The target was a hydrogenase maturation protease from Phnomibacter.

Target sequence: MKTTPHILVIGIGNSLRGDDAVGHWLADKIAADAHPFVTVQTMHQLHIEVLEQLQQYTHVMVIDAAIQNEPALLSAIAPQDTPAHAESHQADVVTLMQLHRNLYQQPIDWFTLRIAAQQFEMGTAISPACMQHAQTAYALWQQWLQQILNDSTL

Starting minibinder sequence: SDDLPNTPEGRRMRIIRYRKLRRLKRRLLALQAEGGHSGELSRDIANAIAEARRFRAEILRQL

This is the structural model for those sequences.
Amino acid sequence: MKTTPHILVIGIGNSLRGDDAVGHWLADKIAADAHPFVTVQTMHQLHIEVLEQLQQYTHVMVIDAAIQNEPALLSAIAPQDTPAHAESHQADVVTLMQLHRNLYQQPIDWFTLRIAAQQFEMGTAISPACMQHAQTAYALWQQWLQQILNDSTL
Amino acid sequence: SDDLPNTPEGRRMRIIRYRKLRRLKRRLLALQAEGGHSGELSRDIANAIAEARRFRAEILRQL
Repeated sequence: MKTTPHILVIGIGNSLRGDDAVGHWLADKIAADAHPFVTVQTMHQLHIEVLEQLQQYTHVMVIDAAIQNEPALLSAIAPQDTPAHAESHQADVVTLMQLHRNLYQQPIDWFTLRIAAQQFEMGTAISPACMQHAQTAYALWQQWLQQILNDSTL
Repeated sequence: SDDLPNTPEGRRMRIIRYRKLRRLKRRLLALQAEGGHSGELSRDIANAIAEARRFRAEILRQL
């Protein structure tokens, strides 16, 4: 019998800094969907204390703005992966995954969802271009979630 | 690492965060003591221990 998924979504960003708010925006949109197996949190940056709250989850998805060519990119994180980019909060995701795997005897699948961002000026709204990228990311999220649910007993 | 409000609920959340960081630091120290880790993992463990110490000290100043 397959296990029921329990998914933690973490939106990373700063709502006061233009496109850096986009991870929070998408996390809030996902929270509004109210899926019973999905828990959503937002924070400015990943902290190691996150590791102590993971015991009930099977999947972790970290959503963040990134400087990248792809409008949106959803990736699975494997044990051998290295940080992708120094300017991305995703470098901390690989470190946290490695620490979690070595600290706990609980398998969790880790994912990132990166959203292309361009404008980080204080006090500005998310740019129209970044909002288009966020919509692409939302579609990737929906496809990913459907796949997870199809692979479960639900 | 956001500053919590100076209210009874803010104080309770600081204590919860402090306890989480203390437990995590203990686990990291035990993992470090096991040894046999790659150079990159050893560095990540050491950095995480330092970070846990720094955050706990900051929380104590707010209590």

All structures and effects on binding described here were computed estimates, not experimental measurements.

## Variant 1: D2P and L28V

The model indicated that D2P with L28V greatly weakened the interface, so the starting design remained the baseline. Binder Asp2 lay in a loop without lasting target contact, whereas Leu28 in helix 1 rested against target Leu103. The variant could not be placed reliably on the target. The shorter valine may have lost a hydrophobic contact, but the two mutations were not separated.

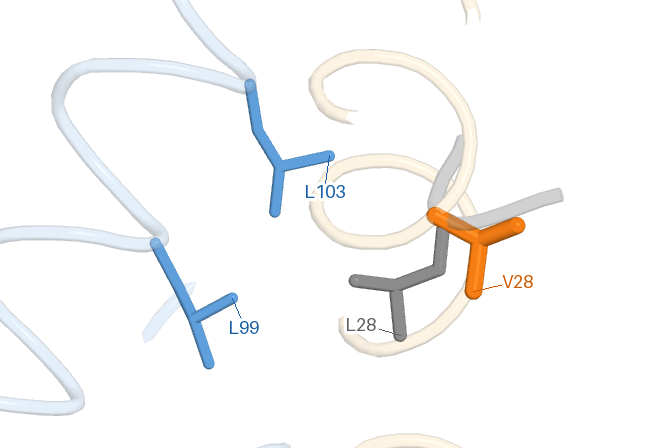
L28V overlaid on the baseline pose, with the old side chain in gray, the new one in orange and target Leu99 and Leu103 in blue. These views use one predicted model apiece and draw its polar contacts as dashes; the discussion ignores those that don't recur across predictions.

## Variant 2: R27A

With R27A, predicted target engagement fell far below the baseline, and the mutation was dropped. Arg27 in binder helix 1 had formed a salt bridge with target Glu52 and lain against Tyr104. Alanine offered neither the charge nor the reach for these interactions, which may explain why no dependable binding mode emerged.

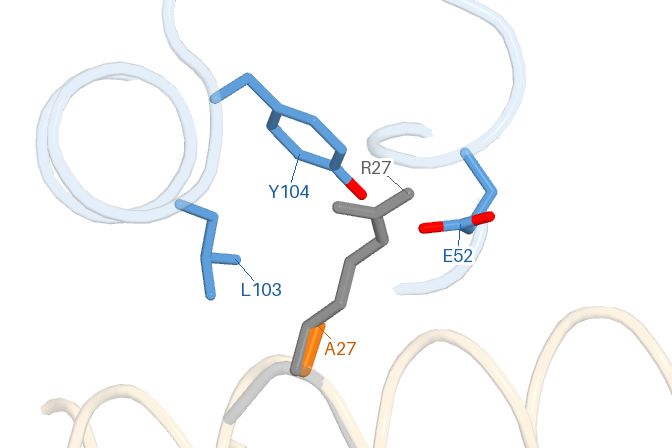
R27A overlaid on the baseline pose, with target Glu52, Leu103 and Tyr104.

## Variant 3: L41F and D44S

L41F with D44S appeared to help predicted binding, and this variant became the baseline. In binder helix 2, Leu41 had only grazed target Leu99 and Asn102, whereas Phe41 packed against both and against Gln98. Binder Asp44 had rested on target Thr95, which Ser44 only brushed. Binder Arg27 and Glu51 also gained hydrogen bonds to the backbones of target Leu103 and Ile48, respectively. The larger aromatic ring plausibly covered the target helix better, although this comparison could not divide the credit between the mutations.

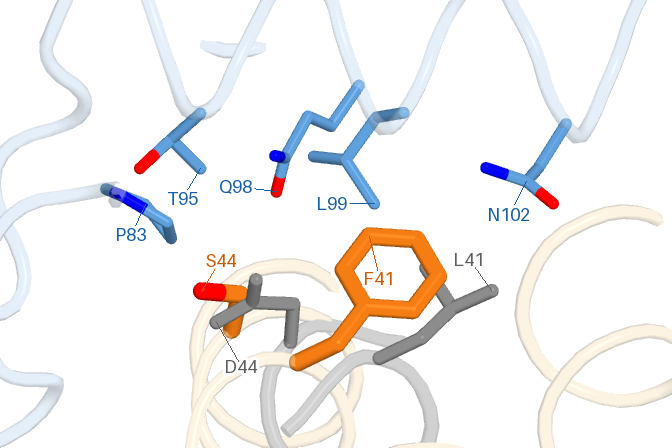
L41F and D44S with target Pro83, Thr95, Gln98, Leu99 and Asn102.

## Variant 4: S1N

In the model, S1N left the interface about as strong as before, and it was not adopted. Neither serine nor asparagine at the binder's N terminus held a contact with the target, consistent with a polar exchange in a loop outside the interface.

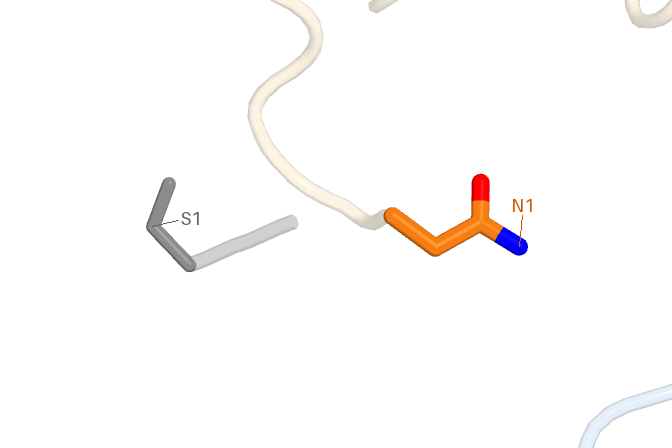
S1N with the baseline binder overlaid on the new pose and no target residue near enough to show.

## Variant 5: K25Y

Computed target engagement with K25Y was comparable to the baseline, which was retained. Position 25 lay in binder helix 1 next to the interface residue Leu24, yet neither lysine nor tyrosine engaged the target steadily. Successive side chains in a helix point in different directions, so the added ring probably had no target surface to cover.

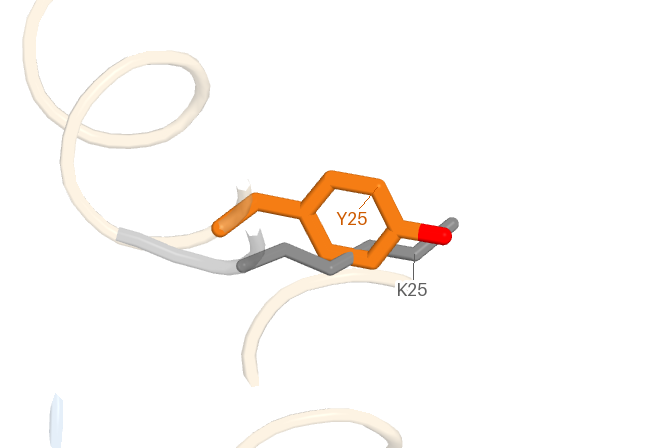
K25Y, with no target residue close enough to be drawn.

## Variant 6: L31V

L31V seemed to hurt predicted binding severely and was rejected. Leu31 in binder helix 1 had packed against target Asn102 and Leu103, and valine kept both partners, while binder Arg27 lost its hydrogen bond to the target Leu103 backbone. Valine is shorter, branches closer to the backbone and suits helices less well, so it may have disturbed the local fit. The contacts alone did not account for so large a loss.

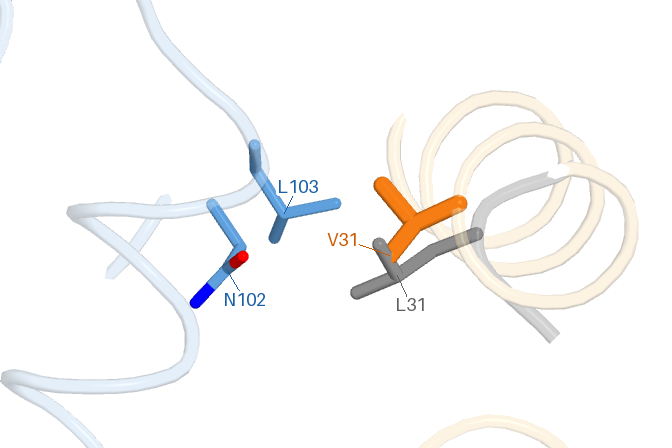
L31V with target Asn102 and Leu103.

## Variant 7: L28E

According to the model, L28E weakened the interface greatly, and Leu28 was kept. This binder leucine had contacted target Leu103, whereas the glutamate variant had no well-defined bound position. Burying a carboxylate against a nonpolar side chain would be costly. Together with the earlier variant containing valine, the result suggested that position 28 needed both hydrophobicity and a leucine-like shape.

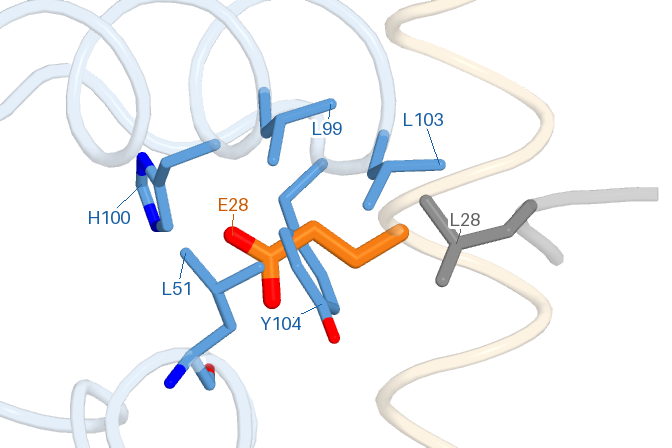
L28E overlaid on the baseline pose, with target Leu51, Leu99, His100, Leu103 and Tyr104.

## Variant 8: L24F and R27Y

L24F with R27Y sharply reduced predicted target engagement, and neither was carried forward. In binder helix 1, Leu24 had nestled against target Ile48, Leu51 and Glu52, while Arg27 had hydrogen-bonded to the target Leu103 backbone and leaned on Tyr104. No reliable complex was obtained for the variant. Rigid aromatic rings may have fitted poorly in place of these more flexible side chains, but either mutation could have been responsible.

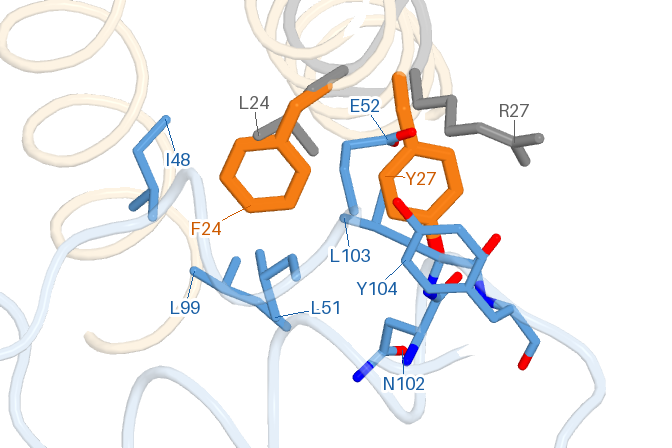
L24F and R27Y overlaid on the baseline pose, with target residues including Ile48, Leu51, Glu52, Leu103 and Tyr104.

## Variant 9: A52K

A52K appeared highly damaging to modelled binding and was discarded. Ala52 in binder helix 2 had made only glancing contact with target Ile48, and the lysine variant could not be positioned with confidence. A long, charged side chain may have found too little room beside this hydrophobic residue. A light contact therefore did not imply that a position was free to change.

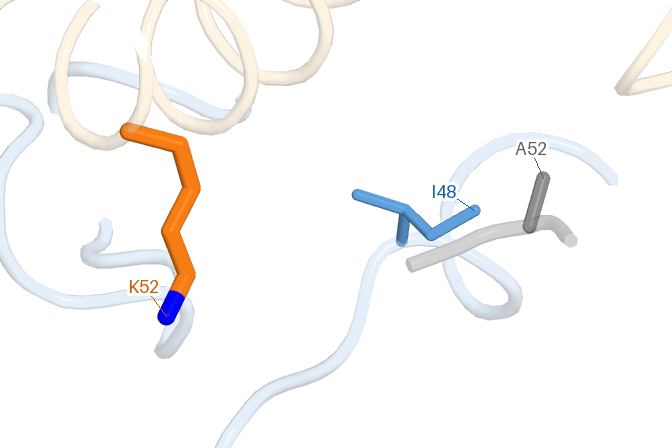
A52K overlaid on the baseline pose, with target Ile48.

## Variant 10: R17E

The model indicated that R17E weakened the interface, leaving the baseline unchanged. Arg17 in binder helix 1 had lain along target Glu49 and formed a salt bridge with it. Glutamate instead brought a negative charge close to that carboxylate, presumably turning attraction into repulsion.

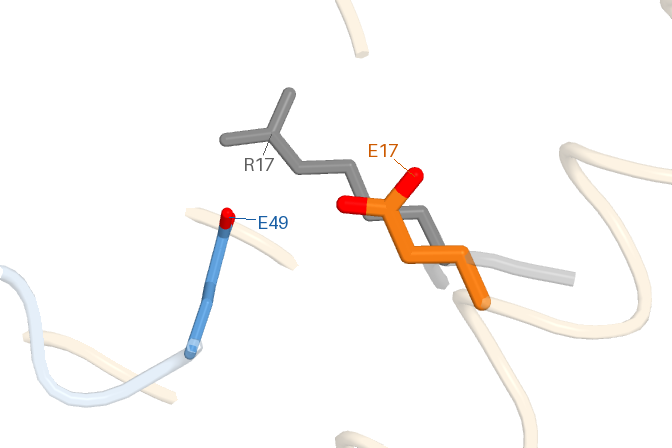
R17E with target Glu49.

## Variant 11: F41H

Predicted target engagement with F41H was much lower than the baseline, so Phe41 stayed. Its ring had extended from the binder across target Gln98, Leu99 and Asn102, while the histidine variant gave no trustworthy bound arrangement. Histidine is also aromatic but is smaller and more polar, suggesting that the site depended on a broad nonpolar surface.

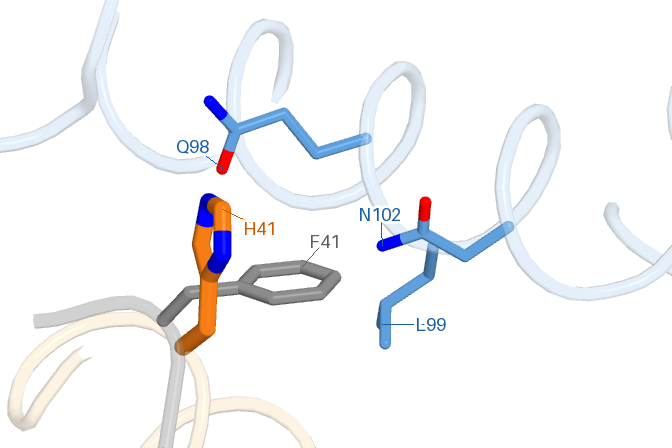
F41H with target Gln98, Leu99 and Asn102.

## Variant 12: R17A

R17A seemed to hurt computed binding and was not retained. Alanine lost the salt bridge and packing that binder Arg17 had made with target Glu49, and the hydrogen bond from binder Arg27 to target Leu103 also disappeared. Because neutral and acidic replacements both fared worse, the arginine probably contributed an attraction of its own, beyond simply avoiding repulsion.

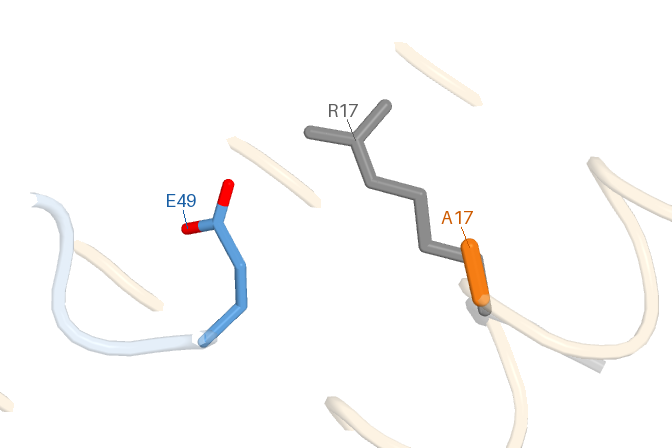
R17A with target Glu49.

## Variant 13: E58D

E58D left the modelled interface intact, with no clear gain, and the baseline stood. The mutation shortened an acidic side chain in binder helix 2 while preserving its charge. Neither residue maintained contact with the target, in keeping with the neutral outcome.

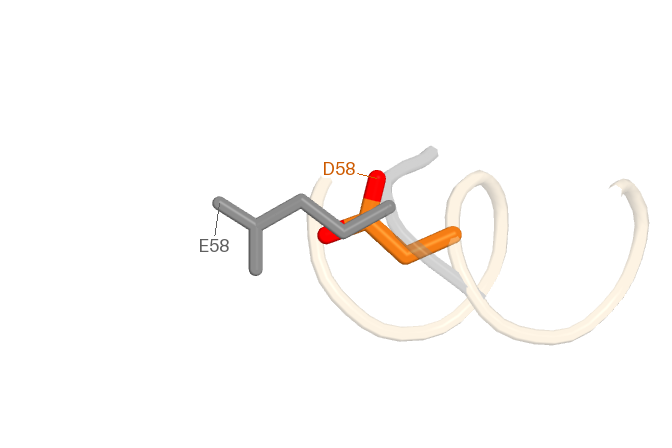
E58D, with no target residue near enough to show.

## Variant 14: F41Y and E51W

F41Y with E51W greatly reduced computed target engagement, and both were dropped. Binder Phe41 had covered target Gln98, Leu99 and Asn102, while Glu51, also in helix 2, had packed against target Ile48 and hydrogen-bonded to its backbone. The variant's placement was too uncertain to assign contacts. The tyrosine hydroxyl, the bulk of tryptophan or both may have been hard to accommodate.

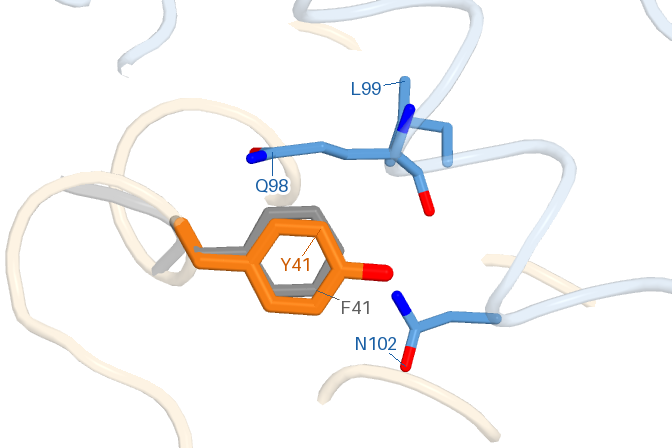
F41Y overlaid on the baseline pose, with target Gln98, Leu99 and Asn102.

## Variant 15: R43H

R43H seemed not to matter for predicted binding and was not adopted. Neither side chain at this position in binder helix 2 made a persistent target contact. Binder Arg27 again lost its hydrogen bond to the target Leu103 backbone, here without evident cost. That loss alone was thus unlikely to explain the results for L31V or R17A.

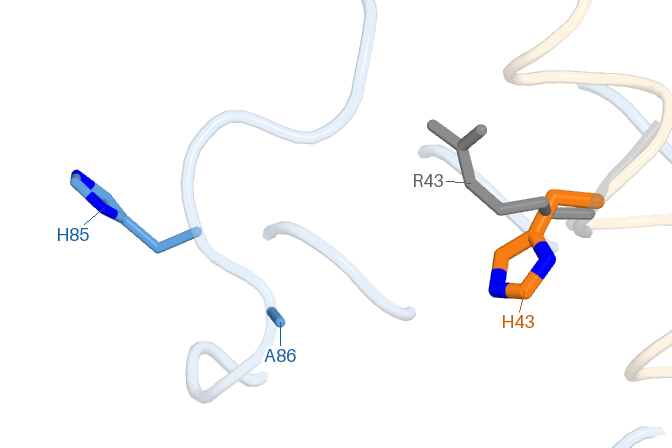
R43H with target His85 and Ala86.

## Variant 16: F55L

In the model, F55L strengthened the interface, and it entered the baseline. Phe55 in binder helix 2 had contacted target His47 and Ile48, whereas leucine settled against Glu49. The gain came even though binder Glu51 lost its hydrogen bond to the target Ile48 backbone. The smaller, more flexible leucine may have fitted better along the nonpolar part of the target glutamate.

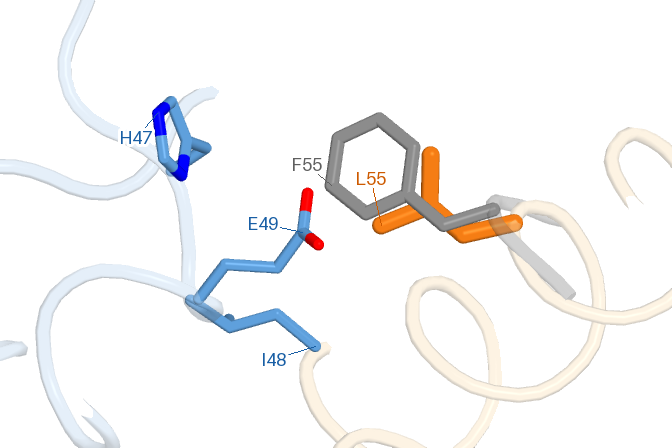
F55L with target His47, Ile48 and Glu49.

## Variant 17: R56M

Predicted target engagement improved with R56M, which was added to the baseline. Neither arginine nor methionine at this site in binder helix 2 touched the target consistently, so the contacts did not explain the gain. An indirect effect on the binder's helix or overall charge remained possible.

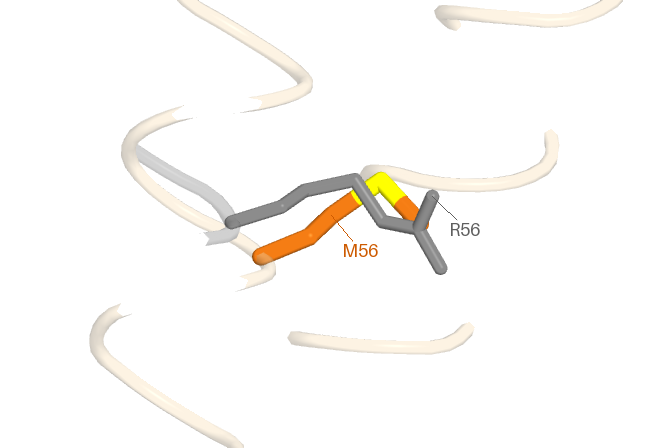
R56M, with no target residue close enough to be drawn.

## Variant 18: S44D

S44D appeared to make little difference to modelled binding, and Ser44 was kept. Where this binder serine had only skimmed target Thr95, the restored aspartate packed against it and hydrogen-bonded to target His85. The cost of removing water from a carboxylate may have offset these contacts. This reversion also pointed to L41F as the likely source of the gain in variant 3, although the background had since changed.

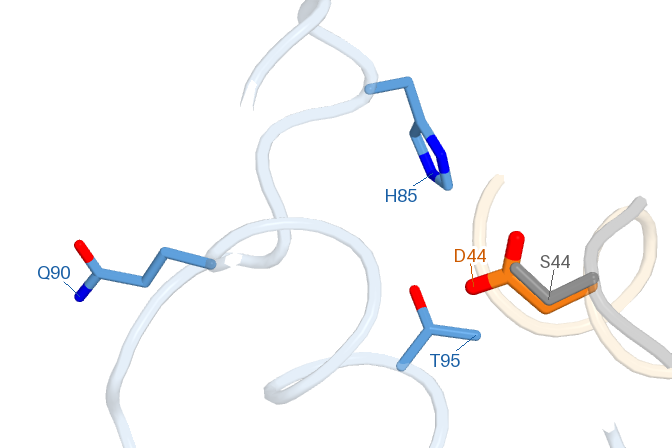
S44D with target His85, Gln90 and Thr95.

## Variant 19: E51G

The model indicated that E51G weakened the interface, and it was rejected. Binder Glu51 had still packed against target Ile48, which glycine scarcely reached, and binder Leu55 also lost its contact with target Glu49. Since the Glu51 hydrogen bond was already absent from the baseline, the decline probably reflected lost packing, perhaps compounded by glycine's tendency to loosen helices.

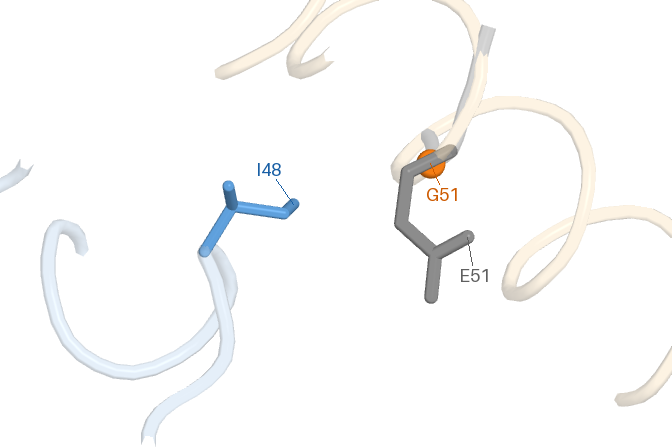
E51G with target Ile48.

## Final design and target preferences

The best design was variant 17, which carried L41F, D44S, F55L and R56M. Its interface was modelled with confidence, and its predicted binding was far better than that of the starting design.

Final sequence: SDDLPNTPEGRRMRIIRYRKLRRLKRRLLALQAEGGHSGEFSRSIANAIAEARRLMAEILRQL

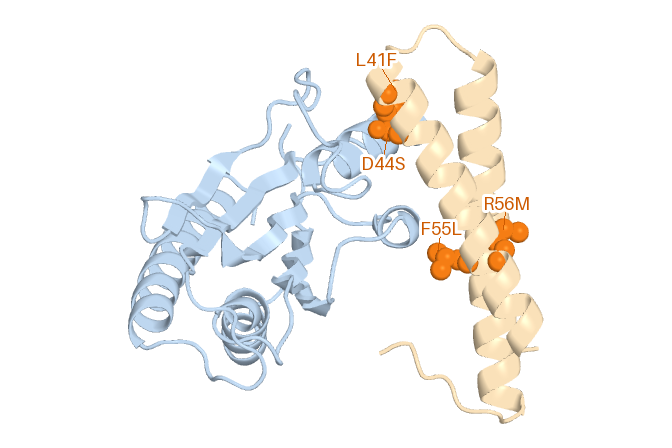
The final complex, with the target in pale blue, the binder in pale orange and the side chains that differ from the start as orange spheres.

The predictions favored a binder that covered two helical patches on the target, one spanning Ile48 to Glu52 and the other Gln98 to Leu103. Binder helix 1 supplied leucines for both, with Leu24 on the first and Leu28 and Leu31 on the second. Long, basic side chains accompanied them: binder Arg17 paired with target Glu49, and binder Arg27 lay against target Tyr104. Binder Arg23 formed a salt bridge with target Glu52 but was never varied.

On binder helix 2, the predictions favored a nonpolar aromatic ring at position 41, against target Gln98, Leu99 and Asn102. Near target Ile48 and Glu49, they preferred a side chain long enough to pack at position 51, a small alanine at 52, and leucine over phenylalanine at 55. Methionine was favored at 56 without a clear structural reason, while other isolated mutations at positions lacking target contact were neutral.

The predictions argued against removing or reversing the charge at binder position 17, truncating Arg27 or Glu51, placing valine at 31 or histidine at 41, and introducing charged residues at 28 or 52. Valine at 28, tyrosine at 41 and aromatic residues at 24, 27 and 51 also warranted caution, although each was disfavored only alongside another mutation.